Target, a bacterial HNH endonuclease (possibly one domain of it): MDSIIENEINKDPSLTNTEREQLIKSRVGQGKFRESLIKYWKKCSITGCGKVDTLRASHIKPWKDSNHNERLDVFNGLLLTPNLDVLFDKGLISFDKFGGIIVSKDLTKVDLNALGISKSIKIDLAPEHEKYMSWHRENIYCSG

Starting binder, a nanobody of 112 residues: EVQLVESGGGLVQAGGSLRLSCVASGIDIGDKRFAWYRQPPGNERDWVATIFEDDTFYADSVKGRFTVSRDNAKNTLYLQMNSLEPEDTATYYCWDGREHIWGQGTLVTVSS

The site combined two main stretches of the target. One ran from Lys39 and Tyr40 at the end of a helix to Lys42 in the following loop, and the other ran from Asp124 through Ala126 and Pro127 to Glu128. Phe75 and Phe98 contributed from other loops. All structures and outcomes described here were computed, and no affinity was measured. Residues are numbered sequentially along each chain, without an antibody numbering scheme.

In the starting model, the binder's CDR2 faced the first stretch through Phe52, Glu53, Asp55 and Phe57. CDR3 and the framework residues Tyr37, Trp47 and Trp102 lay along the second stretch and the target's two phenylalanines, while Arg33 of CDR1 reached both Tyr40 and Asp124. Each variant was built on the best design so far, called the baseline, and compared with it.

Introducing Phe57Val into the binder's CDR2 greatly increased its predicted affinity for the target. Phenylalanine had rested against the target's Lys39 and Tyr40, and valine kept both contacts with a much smaller side chain. Nearby, the binder's Thr50 now touched Tyr40, Asp55 lay against Lys42, and Glu53 gained a salt bridge to Lys43. One inference is that removing the ring let CDR2 settle closer to the helix. This variant became the baseline.

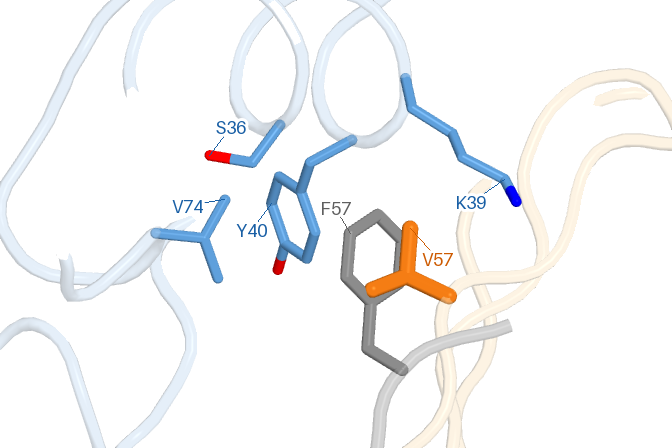
Phe57Val beside the target's Lys39 and Tyr40, with the old side chain in gray, the new one in orange and target residues in blue. Dashes in these pictures mark polar contacts in a single prediction; only those that persist from model to model count as bonds in the text.

After Phe52Tyr and Val57Ile, both in CDR2, the binder was predicted to bind more loosely. Tyrosine met the target's Trp41 and Lys42 just as phenylalanine had, and isoleucine stayed against Lys39 and Tyr40. The unchanged contacts did not explain the loss. Each substitution added a little bulk, which a snug interface might resist, but neither could be blamed separately. The baseline was kept.

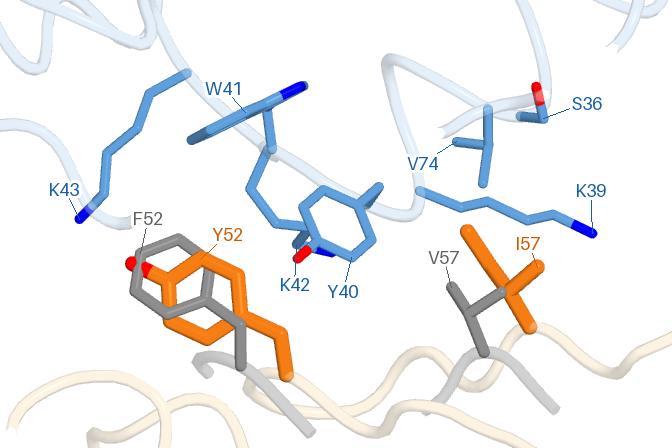
Phe52Tyr and Val57Ile, with the target's Lys39, Tyr40, Trp41 and Lys42.

With Arg33Val introduced in CDR1, the computed verdict for binding was a large impairment. The arginine had donated a hydrogen bond to the backbone of the target's Tyr40, lain against Tyr40 and Trp41, and formed a salt bridge with Asp124. Valine is short and uncharged, and its side chain can make neither polar interaction. The variant could not be placed reliably on the target, suggesting that the arginine tied the two stretches of the site together. Arg33 stayed.

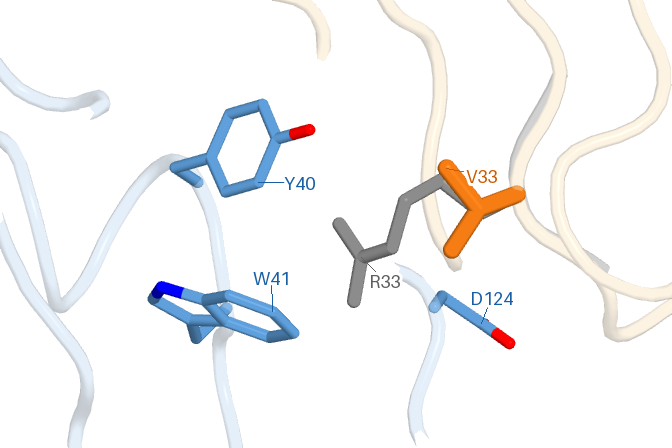
Arg33Val laid onto the baseline's pose, near the target's Tyr40, Trp41 and Asp124.

The variant with Val57Asn in CDR2 and Trp95Leu in CDR3 seemed, by prediction, to bind far less strongly than the baseline. Valine had offered a nonpolar surface to the target's Lys39 and Tyr40, and tryptophan had covered Leu125, Ala126 and Pro127. No dependable binding geometry emerged, so the new contacts were unknown. Asparagine brings an amide that is costly to bury, and leucine has less surface than an indole ring. Either could have contributed, and both were dropped.

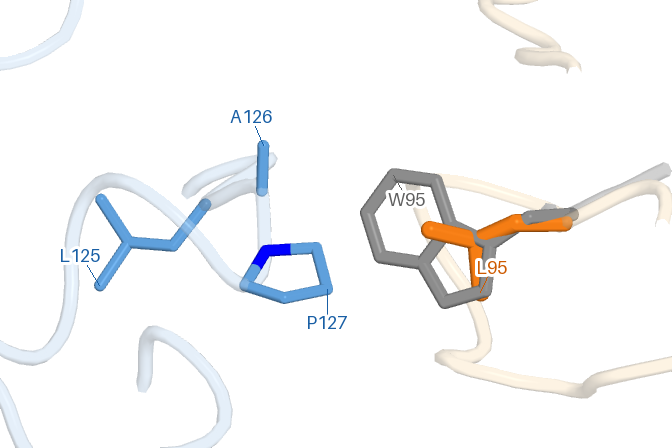
Trp95Leu beside the target's Leu125, Ala126 and Pro127.

Introducing Thr50Arg in CDR2 and Gly97Glu in CDR3 sharply decreased the predicted affinity. Threonine had touched the target's Tyr40, while glycine had only grazed Asp124 and Leu125. The position of this variant on the target was uncertain. A long arginine might have crowded Tyr40, and a glutamate might have been repelled by Asp124, but the pair could not separate these possibilities. Neither substitution was kept.

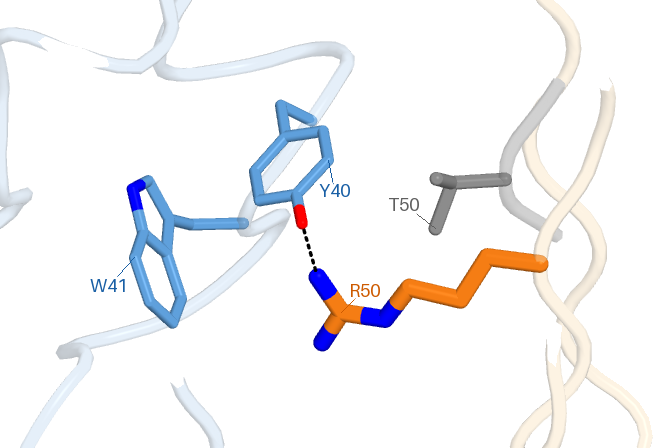
Thr50Arg near the target's Tyr40 and Trp41.

After Lys32Arg and Phe34Met in CDR1, the binder was expected to bind more tightly. Neither position made a lasting contact with the target, before or after. Between them, Arg33 gained a hydrogen bond to the backbone of the target's Trp41. Elsewhere, the binder's Tyr37 lost contact with Pro127, Arg98 lost its salt bridge to Asp124, and His100 lost its hydrogen bond to the backbone of Phe98. These mixed changes did not clearly explain the gain, although the substitutions may have adjusted how the loop presented Arg33. Both entered the baseline.

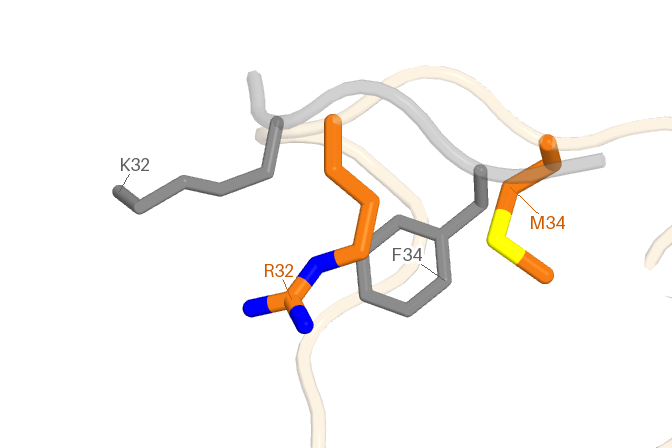
Lys32Arg and Phe34Met, with no target residue close enough to be drawn.

When Asp54Glu and Val57Tyr were introduced in CDR2, the prediction was for severely impaired binding, and no trustworthy complex was obtained. Asp54 had had no consistent partner on the target, whereas Val57 had sat against Lys39 and Tyr40. Tyrosine put a large ring back where replacing one had helped, making it the likelier cause, though the glutamate could not be cleared. The baseline stood.

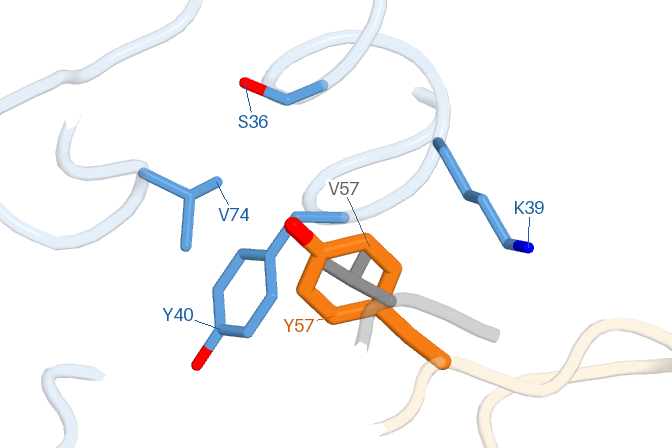
Val57Tyr near the target's Ser36, Lys39, Tyr40 and Val74.

It seemed from the modelling that the Arg33Trp variant bound much more weakly than the baseline. At this stage the arginine hydrogen-bonded to the backbones of the target's Tyr40 and Trp41 and still paired with Asp124. Tryptophan supplied ample surface, but it is rigid and uncharged, and the variant had no well-defined placement. Since both a small and a large hydrophobic residue had fared badly, size alone was unlikely to be what arginine provided. It was retained.

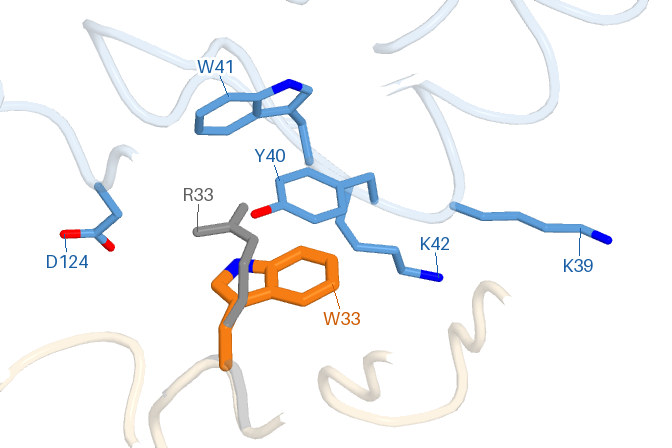
Arg33Trp laid onto the baseline's pose, near the target's Tyr40, Trp41 and Asp124.

Introducing Glu53Asp in CDR2 together with Trp95Leu in CDR3 decreased the predicted affinity. Aspartate, one methylene shorter than glutamate, still touched the target's Lys42 but lost the salt bridge to Lys43. Leucine kept Pro127 but gave up Ala126. The binder's Arg98 gained a backbone hydrogen bond to Lys122 and a salt bridge to Asp124, and His100 bonded to the backbone of Leu125, apparently without making up the difference. Leucine at 95 was thus compatible with a defined complex, which cast some suspicion on Asn57 in the earlier pair. The baseline did not change.

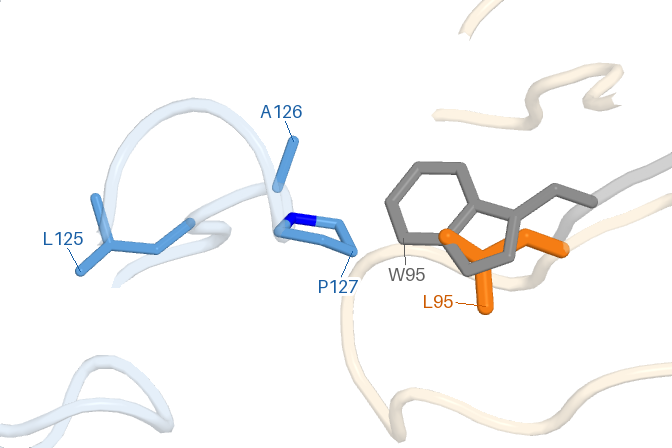
Trp95Leu in this variant, with the target's Leu125, Ala126 and Pro127.

After Asp55Arg in CDR2, the binder was expected to bind far more loosely. Aspartate had lain against the target's Lys39 and formed a salt bridge with Lys42. Arginine touched Lys42 and reached the backbone of Ile38 with a hydrogen bond, but it placed a positive charge among lysines. The binder's Glu53 picked up a salt bridge to Lys42, and Trp102 met Pro127. However, Arg33 lost its Asp124 salt bridge and its Trp41 hydrogen bond, and Phe52 came away from Trp41. The charge reversal probably disturbed the fit well beyond its own position, and Asp55 was kept.

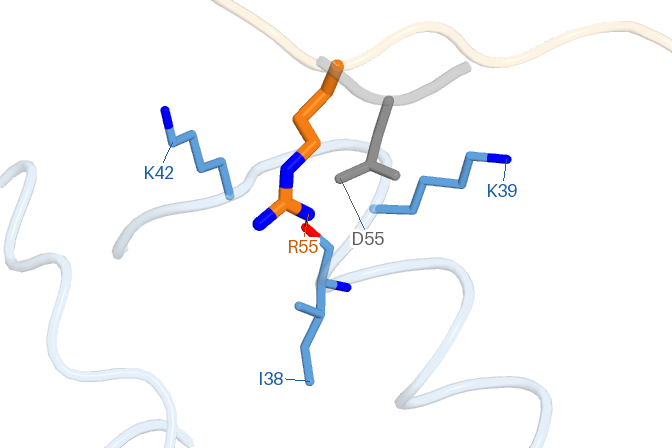
Asp55Arg beside the target's Ile38, Lys39 and Lys42.

With Phe52Trp in CDR2, the computed verdict was a large loss of binding. Phenylalanine had contacted the target's Trp41 and Lys42, but tryptophan held only Lys42, and a contact gained between the binder's Trp102 and Pro127 did not offset this. The larger ring presumably could not sit where the smaller one had. That reading also fitted the earlier variant containing Tyr52. Phenylalanine remained.

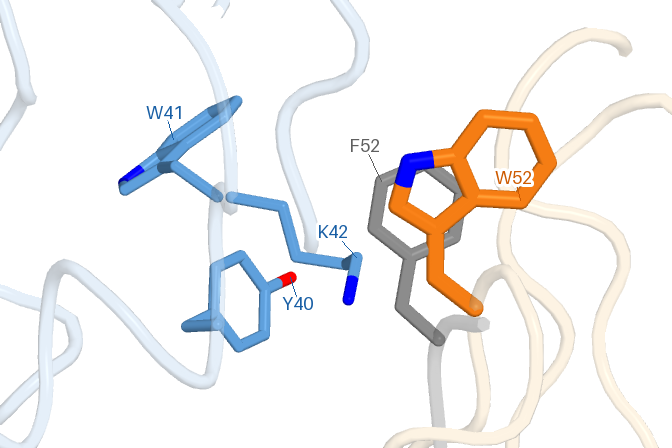
Phe52Trp beside the target's Tyr40, Trp41 and Lys42.

The Val57His variant appeared in the predictions to bind much less strongly than the baseline. A polar ring replaced the compact side chain against the target's Lys39 and Tyr40, and the binder's orientation became uncertain. Taken with the variants carrying phenylalanine, isoleucine, asparagine and tyrosine here, some of which had a second substitution, this suggested a small space best filled by a nonpolar group. Valine was carried forward.

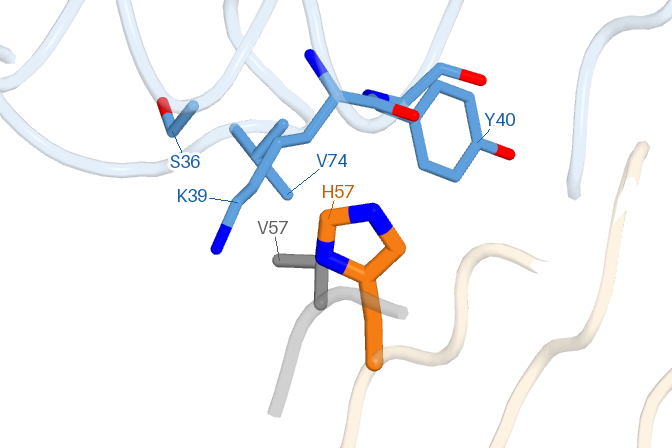
Val57His near the target's Ser36, Lys39, Tyr40 and Val74.

Introducing Gly97Ala and His100Arg into CDR3 increased the predicted affinity. Glycine had made no persistent contact, whereas alanine's methyl group rested against the target's Asp124. Histidine had only brushed Leu125, but the longer arginine hydrogen-bonded to the backbones of Lys97 and Leu125 and lay against Phe98. A guanidinium group suits exposed backbone carbonyls because it can donate hydrogen bonds in several directions. Arg33 lost its bond to Trp41, which therefore seemed dispensable. Both substitutions added contacts, so neither could take sole credit, and together they formed the new baseline.

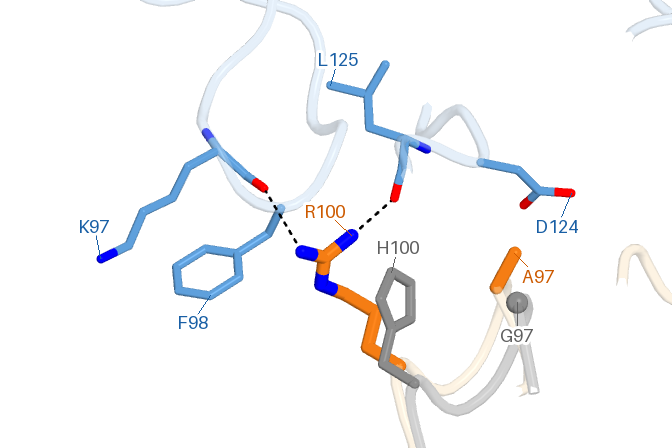
Gly97Ala and His100Arg with the target's Lys97, Phe98, Asp124 and Leu125.

After Arg33Tyr, the binder was predicted to bind far more loosely. In the baseline, arginine still bonded to the backbone of the target's Tyr40, lay along Tyr40, Trp41 and Asp124, and paired with the Asp124 carboxylate. Tyrosine can donate a hydrogen bond but cannot form a salt bridge, and the variant found no reliable seat. The stronger CDR3 contacts had evidently not made the arginine expendable, and it stayed.

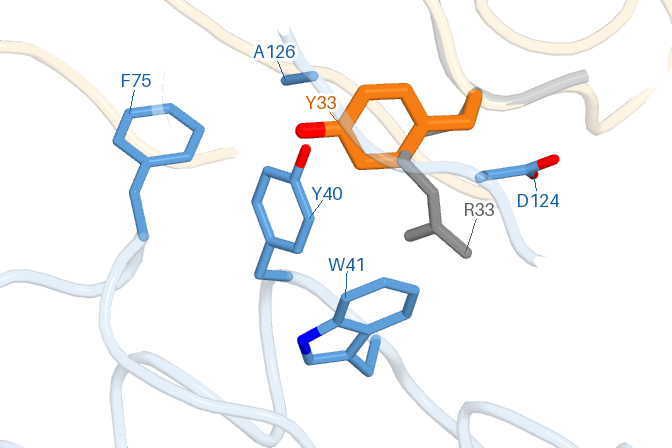
Arg33Tyr laid onto the baseline's pose, near the target's Tyr40, Trp41 and Asp124.

When Arg33His in CDR1 and Thr50Met in CDR2 were introduced, the computed verdict was a major impairment, with no credible arrangement of the complex. Histidine is shorter than arginine and mostly neutral, so it was poorly suited to spanning the target's Tyr40 and Asp124. Methionine added length where threonine had already touched Tyr40. The other substitutions at 33 suggested that losing arginine was enough to explain the result, leaving the effect of methionine unknown. Neither was adopted.

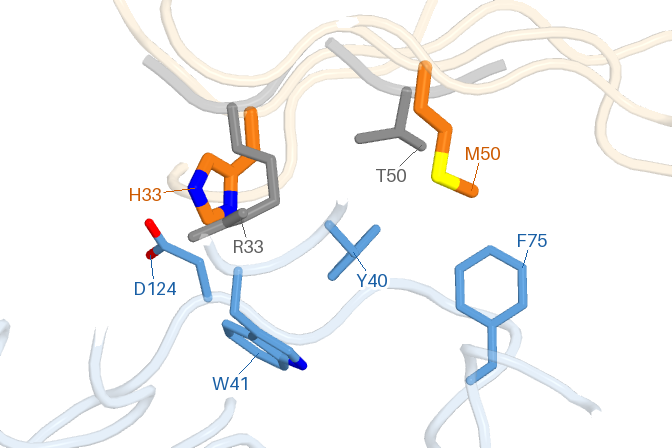
Arg33His and Thr50Met near the target's Tyr40, Trp41, Phe75 and Asp124.

The best design overall carried Lys32Arg, Phe34Met, Phe57Val, Gly97Ala and His100Arg. It was predicted to bind far better than the starting nanobody, and its interface was modelled with confidence.

Final binder: EVQLVESGGGLVQAGGSLRLSCVASGIDIGDRRMAWYRQPPGNERDWVATIFEDDTVYADSVKGRFTVSRDNAKNTLYLQMNSLEPEDTATYYCWDARERIWGQGTLVTVSS

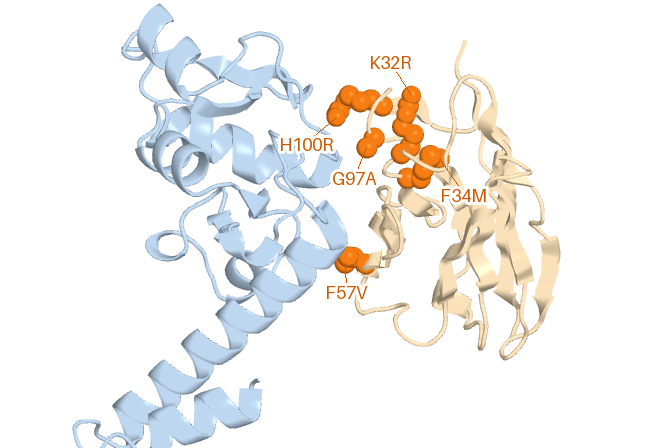
The whole final complex, with the target in pale blue, the binder in pale orange and the side chains that differ from the start as orange spheres.

For this target, the predictions favored a binder with arginine at 33, long and positively charged, linking the Tyr40 backbone to Asp124. In CDR2 they favored a small nonpolar valine at 57 against the target's Lys39 and Tyr40, and phenylalanine at 52 against Trp41 and Lys42. Acidic residues suited the lysine-rich edge, where the binder's Glu53 paired with Lys43, and Asp54 and Asp55 with Lys42. In CDR3 they favored Ala97 together with Arg100, whose side chain reached the target's backbone.

The binder's Thr50 against Tyr40 and Trp95 over Ala126 and Pro127 were also preferred, although their replacements were tested only in pairs. The same caution applied to the gain from Arg32 and Met34, which lay away from the target. Framework Tyr37 and Trp47 met the target's Glu128 in both the starting and final models but were never varied. The changes to avoid, by these predictions, were replacing Arg33, putting rings or polar groups at 57, enlarging the ring at 52, and placing a positive charge at 55 beside the target's lysines.